# Reshaping a nanobody against an Rha family transcriptional regulator

The surface this nanobody covers is mostly helical, with leucines, alanines and a phenylalanine lying among charged side chains and short loops. It belongs to an Rha family transcriptional regulator from Aquitalea sp. USM4, and the sequence may represent a single domain.

Target sequence: MEPIDKAISLAGNPTRLAKLVGLSQPTVRAWKLREKRIEADNVLKVSAALGYQVTPHELRPDIYPFETDAIPHEFREVLKEGK

Starting nanobody: QVQLVESGGGLVQAGGSLRLSCAVSGRSVSVANNGWFRQAPGKEREFVATITAGDGRTLYADSVKGRFTISRDTAKNMVFLQMNSLKIEDTALYYCAVTWVDLGDRYGDPDLWLYWGQGTQVTVSS

Folding the sequences together gives this model.
């Protein structure tokens, strides 16, 4: 599953993901349809809103080359423990 | 995956007390905003209380201020709602919920709360 599809699935649908991050539904739909790549400033919003269940690295490895890039320390410990 | 399970509901006389529990798995309660909502028959789901990620500040609906207390136990990964001085109007299905969204003033919008439990019934009799 592509990371953006996982993000949309975790939110339930594109409209809900858009609401969670304060963006328009057409913006999120363009990501889903591969019409646009998720923008750098929106990667952090999406990842944070989902509790880092989709990471900045997963969404944009060209910007966040390491698996824990831009993940707050308290979330890294939770992710490391797997629960 | 994040799962929430409520317990502690039941039948209680007006003026009585109950303590609701929410067991959370998959993520620490300390990194999330945790909340309680309730829904009475024929009514929309309404906000009751929240405890914020990190610093643990609490916010309450006006209808429950001074009677209800939200708290969390990070070691057990649980969220609680202590309900005192219960009124018949408090009768509802109570849900715990979690979100990582910065809620601001929008804490009462159920669409901003990502995961929900199945609910526990509280019935207050006269």
């Amino acid at each position: 599953m592509e990371p953006i599809d996982k993000a949309i699935s975790l939110a339930g649908n594109p409209t809900r993901l858009a609401k969670l991050v304060g963006l328009s539904q057409p913006t999120v739909r363009a990501w889903k349809l591969r019409e646009k790549r998720i923008e750098a400033d929106n990667v952090l919003k999406v990842s944070a809103a989902l509790g880092y269940q989709v990471t900045p690295h997963e969404l944009r490895p060209d910007i966040y080359p390491f698996e824990t890039d831009a993940i707050p320390h308290e979330f890294r410990e939770v992710l490391k423990e797997g629960k | 995956q994040v799962q929430l399970v409520e317990s502690g509901g039941g039948l209680v006389q007006a003026g009585g007390s109950l303590r609701l529990s929410c067991a959370v798995s998959g993520r620490s309660v300390s990194v999330a905003n945790n909340g309680w909502f309730r829904q009475a028959p024929g009514k929309e789901r309404e906000f009751v209380a929240t405890i914020t990620a990190g610093d643990g500040r609490t916010l309450y609906a006006d209808s429950v201020k001074g009677r209800f207390t939200i708290s969390r136990d990070t070691a057990k990964n649980m969220v609680f709602l202590q309900m005192n001085s219960l009124k018949i109007e408090d009768t509802a299905l109570y849900y715990c919920a979690v979100t990582w969204v910065d809620l601001g003033d929008r804490y009462g919008d159920p669409d901003l709360w990502l995961y929900w439990g199945q609910g526990t019934q509280v019935t207050v009799s006269s």

All structures here are computed, as is every verdict on whether binding rises, falls or holds; nothing is measured. Numbering runs sequentially along each chain, without an antibody scheme. Mutations are always in the nanobody, and each mutant is built on and compared with the best so far, called the working design.

## p.Arg27Lys, p.Ser28Thr and p.Gly54Arg

In CDR1, Arg27 hydrogen-bonds to the backbone of target Gly51 and rests on target Val78, which Ser28 grazes. Gly54, in CDR2, has no steady contact.

Predicted affinity is higher, and this mutant becomes the working design. Lys27 trades the hydrogen bond for a salt bridge with target Glu81 and keeps Val78, which nanobody Val31 now also reaches. Thr28 makes no steady contact, and Arg54 brushes target Glu74. Positive charge near these glutamates may help, though no mutation is isolated.

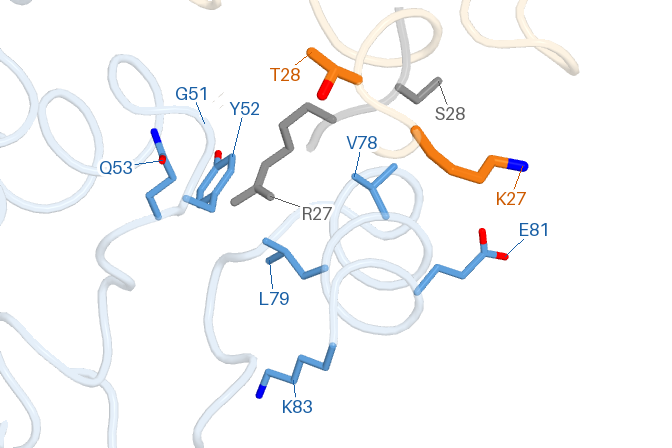
Mutations p.Arg27Lys and p.Ser28Thr near target Gly51, Val78 and Glu81, with old side chains gray, new ones orange and target residues blue. Throughout, dashed lines are the polar contacts of just the one model drawn; the description keeps to bonds found in a majority of the models.

## p.Ser30Asp and p.Leu112Met

Ser30 in CDR1 skims target Val78, while Leu112 in CDR3 lies against target Lys19.

The pair reduces predicted binding and is dropped. Met112 keeps the Lys19 contact, and Asp30 has no steady partner. An added negative charge near the target's glutamates could be unfavorable, but the contacts explain little.

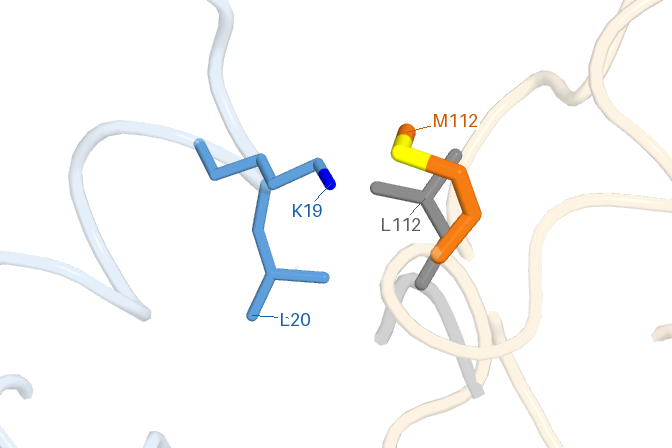
Mutation p.Leu112Met beside target Lys19 and Leu20.

## p.Lys27Asn and p.Leu114Ile

Lys27 touches target Val78 and pairs with Glu81. Leu114, in CDR3, sits loosely among target Leu10, Ala11, Arg16, Leu20, Ala49 and Leu50.

Predicted affinity is lower, so the working design stands. Ile114 nestles against target Leu20 and Leu50, but the short, neutral Asn27 loses the salt bridge and only grazes Val78. That loss may outweigh the added packing.

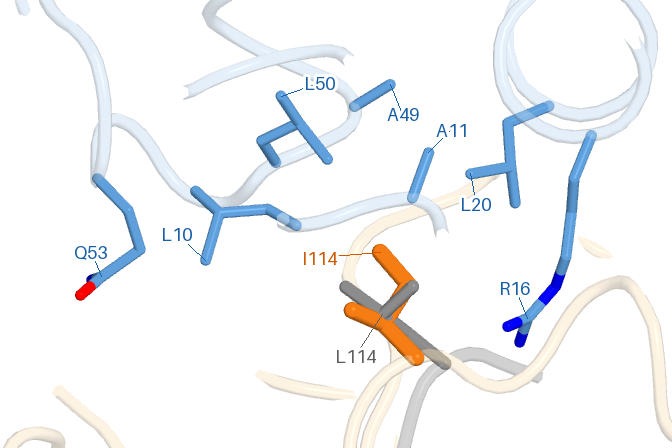
Mutation p.Leu114Ile among target Leu10, Leu20 and Leu50.

## p.Val31Asn and p.Asp109Gln

Val31 in CDR1 leans on target Glu74, Phe75 and Val78. Asp109 in CDR3 forms a salt bridge with target Lys19.

With both changed, predicted binding is reduced, and neither is kept. Asn31 retains only Phe75, and Gln109 has no steady contact. Nanobody Lys27 also leaves Val78, and Leu112 leaves Lys19. A polar amide on a greasy patch and a lost charge pair are both plausible costs.

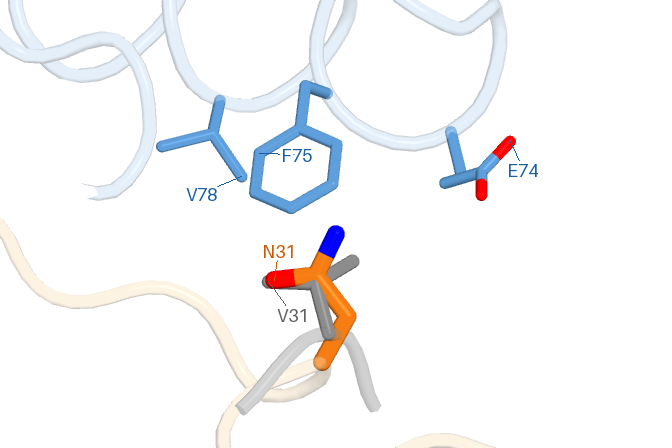
Mutation p.Val31Asn facing target Glu74, Phe75 and Val78.

## p.Trp100Tyr, p.Pro110Thr and p.Leu114Tyr

These positions are all in CDR3. Trp100 covers target Leu50, Gly51 and Phe75, Pro110 has no steady contact, and Leu114 lightly touches the patch around target Leu20 and Leu50.

Predicted affinity is far lower, and the mutant is discarded. No reliable complex emerges. Tyrosine may be too bulky at 114 or too polar at 100, and losing proline could loosen the loop.

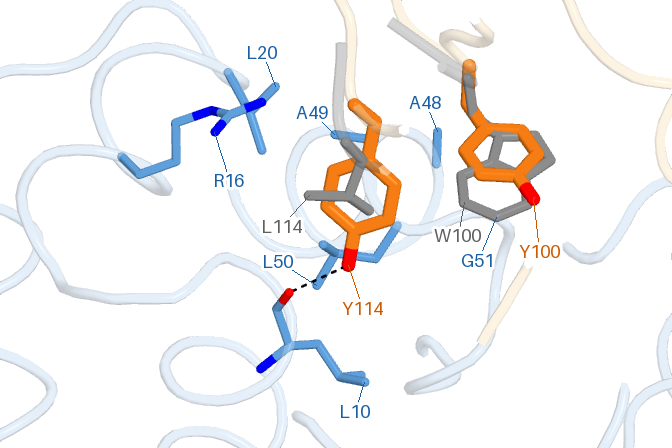
Mutations p.Trp100Tyr and p.Leu114Tyr with target Leu20, Leu50 and Gly51.

## p.Thr52Ser and p.Leu112Arg

Thr52 in CDR2 has no lasting contact with the target, and Leu112 rests on target Lys19.

Predicted binding is improved, and both mutations join the working design. Arg112 hydrogen-bonds to the backbone of target Leu20, while Ser52 stays out of contact. CDR1 also shifts: Thr28 bonds to the backbone of target Gly51, and Lys27 packs against target Lys83 instead of Val78 and Glu81. Val31 leaves Val78 too.

In this model, nanobody Leu114 sits snugly and Arg54 pairs with target Glu74. Arginine's long hydrogen-bond donor may help seat the nanobody, although serine's share is unknown.

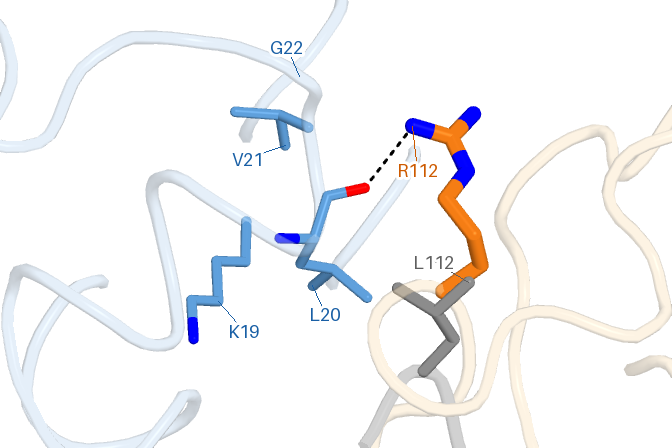
Mutation p.Leu112Arg near target Lys19, Leu20 and Gly22.

## p.Thr28Arg, p.Ser30Asp, p.Arg112Lys and p.Tyr115Arg

Thr28 bonds to target Gly51 and packs against Phe75 and Leu79, while Ser30 grazes Val78. Arg112 bonds to target Leu20, and Tyr115 in CDR3 hydrogen-bonds to target Gln53 and the Leu10 backbone.

This set sharply reduces predicted binding and is set aside. The model cannot place the nanobody with confidence. Long, charged arginines may fit poorly at 28 and 115, both close to nonpolar target side chains.

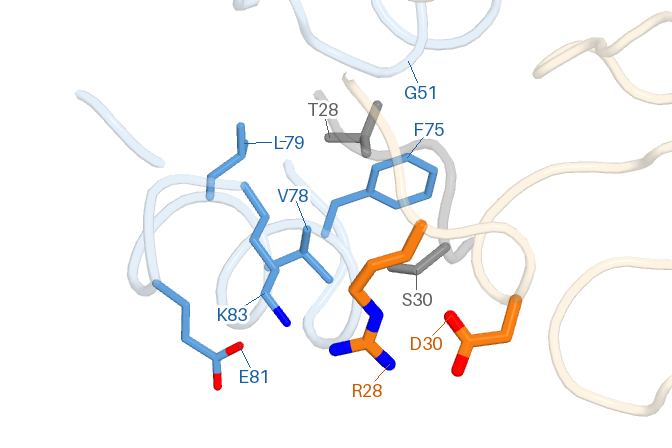
Mutations p.Thr28Arg and p.Ser30Asp, laid onto the earlier design's pose near target Gly51, Phe75 and Val78.

## p.Asp111Leu, p.Arg112Ser and p.Tyr115Trp

Asp111 in CDR3 lies against target Lys19. Arg112 bonds to target Leu20, and Tyr115 to target Leu10 and Gln53.

Much lower predicted affinity rules this mutant out. Leu111 keeps Lys19 and bonds through its backbone to target Arg16, but Ser112 only brushes Lys19 and Leu20, and Trp115 merely rests on Gln53. In CDR1, Lys27 and Thr28 lose their packing on target Lys83 and Gly51, respectively. Losing arginine's reach, or the negative charge beside Lys19, may contribute.

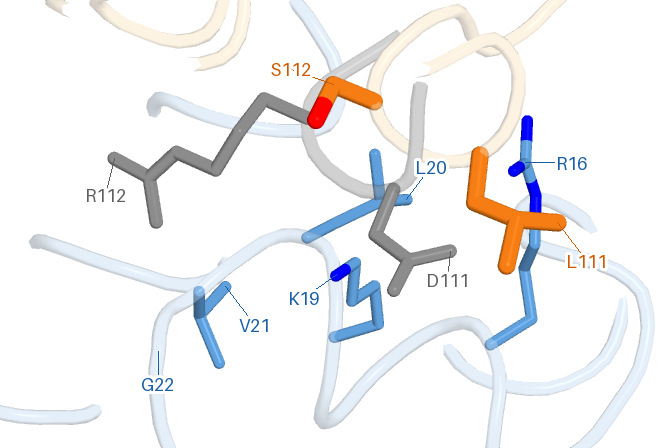
Mutations p.Asp111Leu and p.Arg112Ser beside target Arg16, Lys19 and Leu20.

## p.Lys27Arg, p.Thr28Ser, p.Arg54Gly and p.Arg112Leu

These reversions restore the starting sequence except for Ser52. Beforehand, Lys27 touches target Lys83, Thr28 contacts Gly51, Phe75 and Leu79, Arg54 pairs with Glu74, and Arg112 bonds to Leu20.

Predicted binding is greatly reduced, and the working design is retained. Old contacts return, including Arg27 with target Gly51, and Asp109 and Leu112 with target Lys19. However, Ser28 only grazes Val78, Gly54 has no partner, and Leu114 loses its packing on target Ala11 and Leu20. Ser52 alone appears unable to sustain the gains.

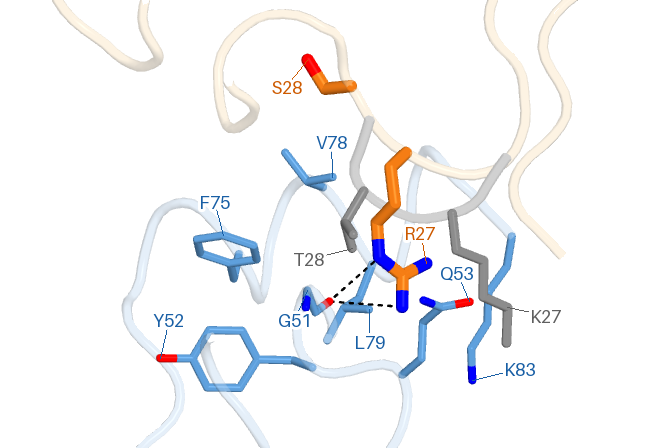
Mutations p.Lys27Arg and p.Thr28Ser near target Gly51, Phe75 and Val78.

## p.Arg54Thr, p.Arg112Thr, p.Leu114Phe and p.Tyr115Ile

Arg54 pairs with target Glu74, Arg112 bonds to Leu20, and Tyr115 bonds to Leu10 and Gln53. Leu114 packs among target Ala11, Leu20 and Leu50, with its backbone bonded to Arg16.

The mutant has far lower predicted affinity and goes no further. Its position on the target is uncertain. Threonines probably cannot span the distances the arginines do, and phenylalanine may crowd the space at 114.

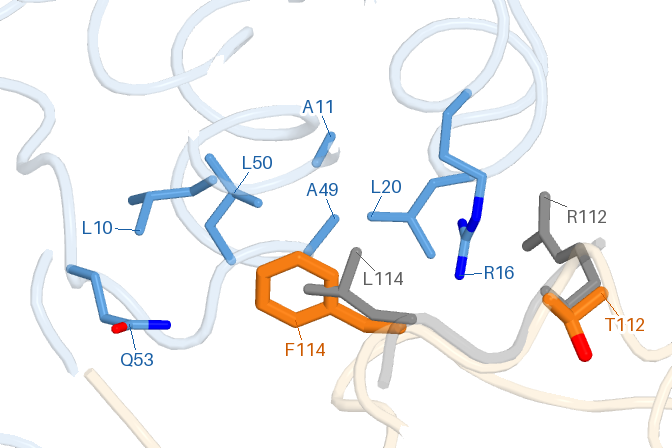
Mutations p.Leu114Phe and p.Arg112Thr with target Ala11, Leu20 and Leu50.

## p.Thr28Val, p.Arg54Ile, p.Trp113Leu and p.Leu114Arg

Thr28 bonds to target Gly51, and Arg54 pairs with target Glu74. In CDR3, Trp113 skims target Arg16 and Leu20, while Leu114 occupies the neighboring hydrophobic patch.

Together the mutations greatly reduce predicted binding, and none is adopted. No dependable pose is found. Burying arginine among leucines could be costly, as could removing the hydroxyl at 28 or the charge at 54.

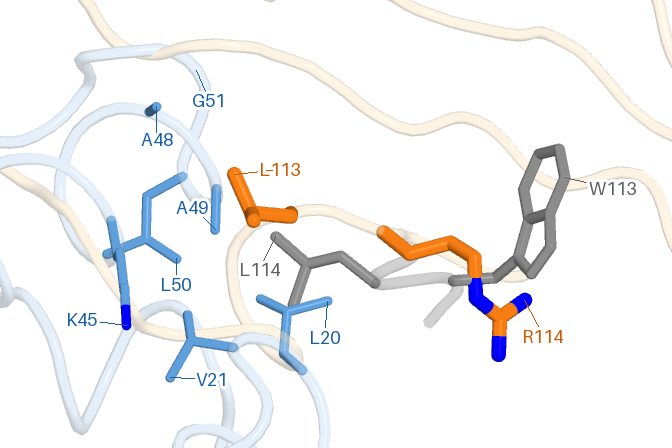
Mutations p.Leu114Arg and p.Trp113Leu, laid onto the earlier design's pose near target Leu20, Ala49 and Leu50.

## p.Thr28Ser, p.Ser30Arg and p.Leu114Met

Thr28 contacts target Gly51, Phe75 and Leu79, and Ser30 brushes Val78. Leu114 lies against target Ala11, Leu20 and Leu50.

Predicted affinity ends up much lower, leaving the working design in place. Arg30 gains packing on target Val78 and a salt bridge with Glu81, and Met114 trades Ala11 for Leu10. Yet Ser28 only grazes Val78 and Leu79, while nanobody Arg112 and Tyr115 lose their hydrogen bonds. The new salt bridge apparently cannot offset this wider loosening.

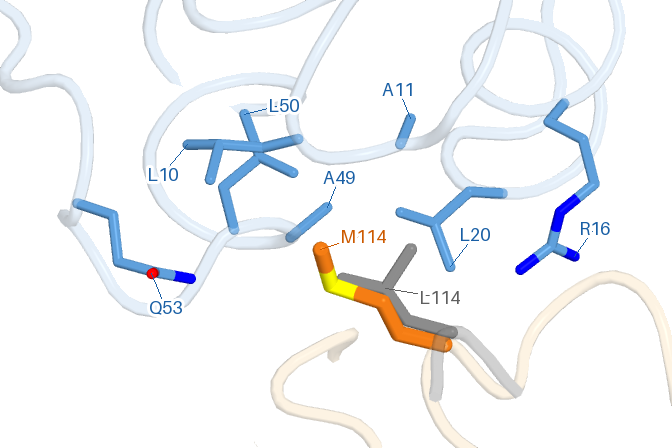
Mutation p.Leu114Met among target Leu10, Ala11, Leu20 and Leu50.

## p.Val31Thr and p.Asp111Tyr

Val31 rests on target Glu74 and Phe75, and Asp111 on target Lys19.

Here predicted binding is strongly reduced, and the pair is rejected. Both new residues keep the same partners, so contacts do not explain the drop. Added polarity beside Phe75 or lost negative charge beside Lys19 might matter.

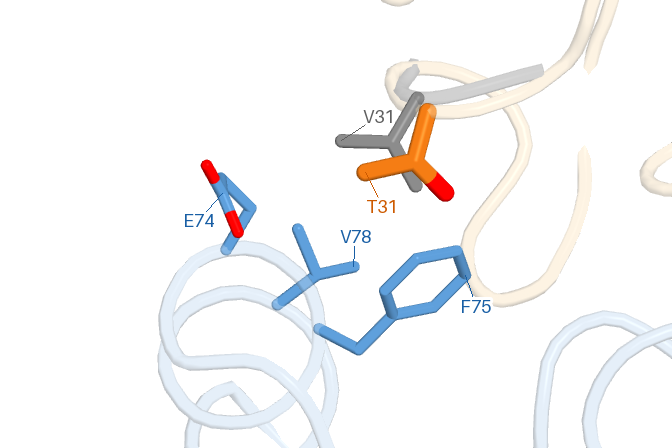
Mutation p.Val31Thr against target Glu74 and Phe75.

## p.Lys27Pro, p.Thr28Ser, p.Trp100Phe and p.Tyr115Leu

Lys27 touches target Lys83, and Thr28 contacts Gly51, Phe75 and Leu79. Trp100 covers target Ala49, Leu50, Gly51 and Phe75, while Tyr115 bonds to Leu10 and Gln53.

Predicted affinity is lower, and the mutations are not carried forward. Phe100 keeps tryptophan's partners, and Pro27 meets target Gln53. Ser28 preserves the Gly51 bond and Phe75 contact but loses Leu79, and Leu115 has no steady contact. Thinner packing at 28 and 115 is a possible cause.

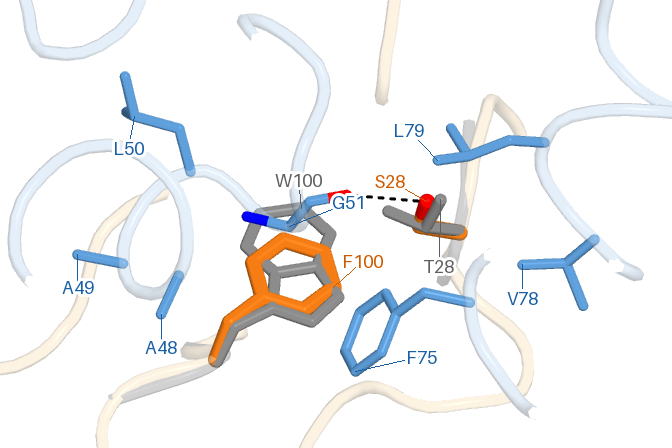
Mutations p.Trp100Phe and p.Thr28Ser near target Leu50, Gly51 and Phe75.

## p.Ser30Ala, p.Thr99Gly, p.Arg112Gln and p.Leu114Phe

Ser30 grazes target Val78, and Thr99 in CDR3 grazes target Leu20. Arg112 bonds to the backbone of that leucine, and Leu114 packs against it.

The result is far lower predicted affinity, so the working design remains. The complex cannot be modelled confidently. As with the earlier aromatic substitutions at 114, crowding is plausible, but a more flexible loop or the loss of Arg112 could also be responsible.

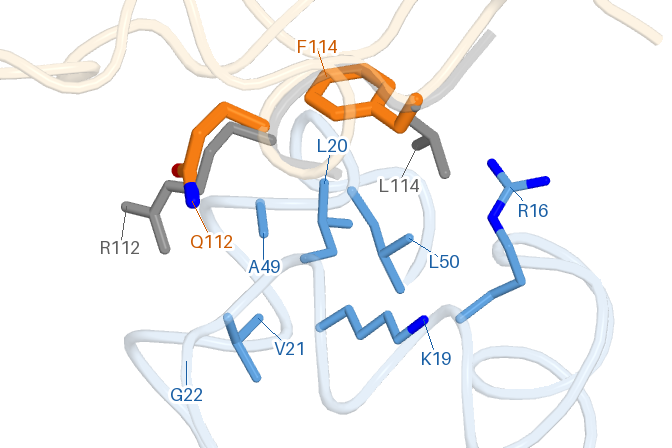
Mutations p.Leu114Phe and p.Arg112Gln, laid onto the earlier design's pose near target Lys19, Leu20 and Leu50.

## p.Ser30Ala, p.Gly104Glu, p.Gly108Asp and p.Tyr115Phe

Ser30 skims target Val78, and Gly104 and Gly108 in CDR3 have no steady contacts. Tyr115 hydrogen-bonds to target Leu10 and Gln53.

Predicted binding is improved, making this the working design. Phe115 gives up those bonds and packs against Leu10. Gln53 now bonds to nanobody Thr28 and the Lys27 backbone, while Lys27 moves from target Lys83 to Leu79 and Val31 leaves Glu74. Ala30 brushes target Val78 and Lys83, and neither new acidic residue has a steady contact.

Removing the tyrosine hydroxyl may free Gln53 for CDR1, and replacing glycines may stiffen CDR3, but these effects cannot be separated.

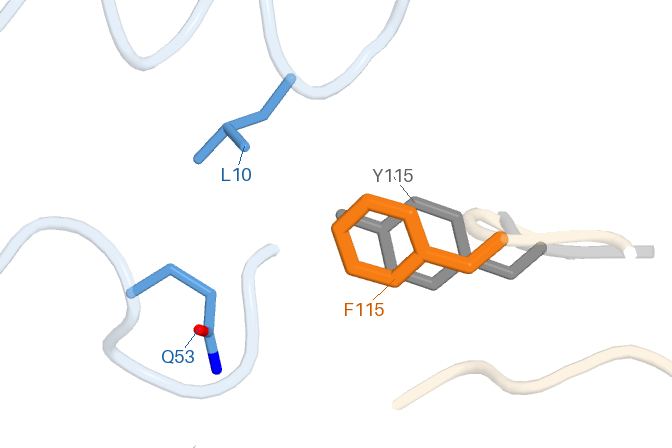
Mutation p.Tyr115Phe beside target Leu10 and Gln53.

## What this target wants from a binder

The last mutant is the best overall, with a confidently modelled interface and far higher predicted affinity than the start. It carries p.Arg27Lys, p.Ser28Thr, p.Ser30Ala, p.Thr52Ser, p.Gly54Arg, p.Gly104Glu, p.Gly108Asp, p.Leu112Arg and p.Tyr115Phe.

Final nanobody: QVQLVESGGGLVQAGGSLRLSCAVSGKTVAVANNGWFRQAPGKEREFVATISARDGRTLYADSVKGRFTISRDTAKNMVFLQMNSLKIEDTALYYCAVTWVDLEDRYDDPDRWLFWGQGTQVTVSS

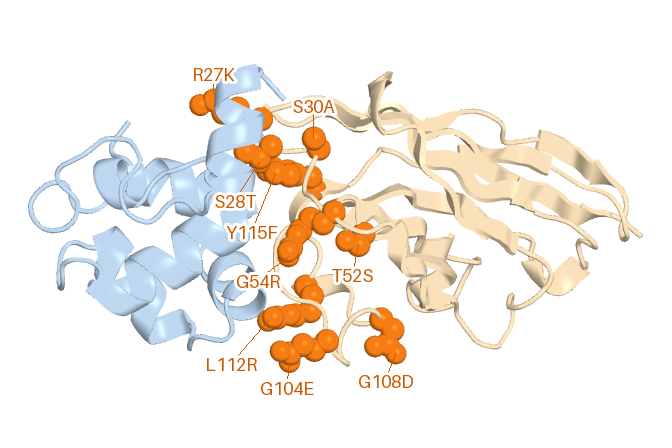
The final complex, with the target pale blue, the nanobody pale orange and side chains that differ from the start as orange spheres.

The predictions favor a hydrophobic center in CDR3. Trp100 covers target Leu50, Gly51 and Phe75, and Val101 meets target Leu20 and Ala49. Leu114 fits among target Ala11, Leu20 and Leu50, with Phe115 against target Leu10. Beside this center, they favor an acidic Asp111 to pair with target Lys19 and a long Arg112 to reach the target's Leu20 backbone.

In CDR1, they favor threonine at 28, which combines hydrogen bonds to target Gly51 and Gln53 with packing on Phe75, Val78 and Leu79. Lys27 also lies on target Leu79, and nonpolar Val31 suits target Phe75 and Val78. Arg54 is retained but has no steady contact in the final model.

The predictions discourage aromatic or charged residues at 114, polar ones at 31, an acid at 30, loss of the acid at 111, and replacement of Thr28 or Arg112. Because every mutant combines mutations, these preferences remain inferences rather than isolated effects.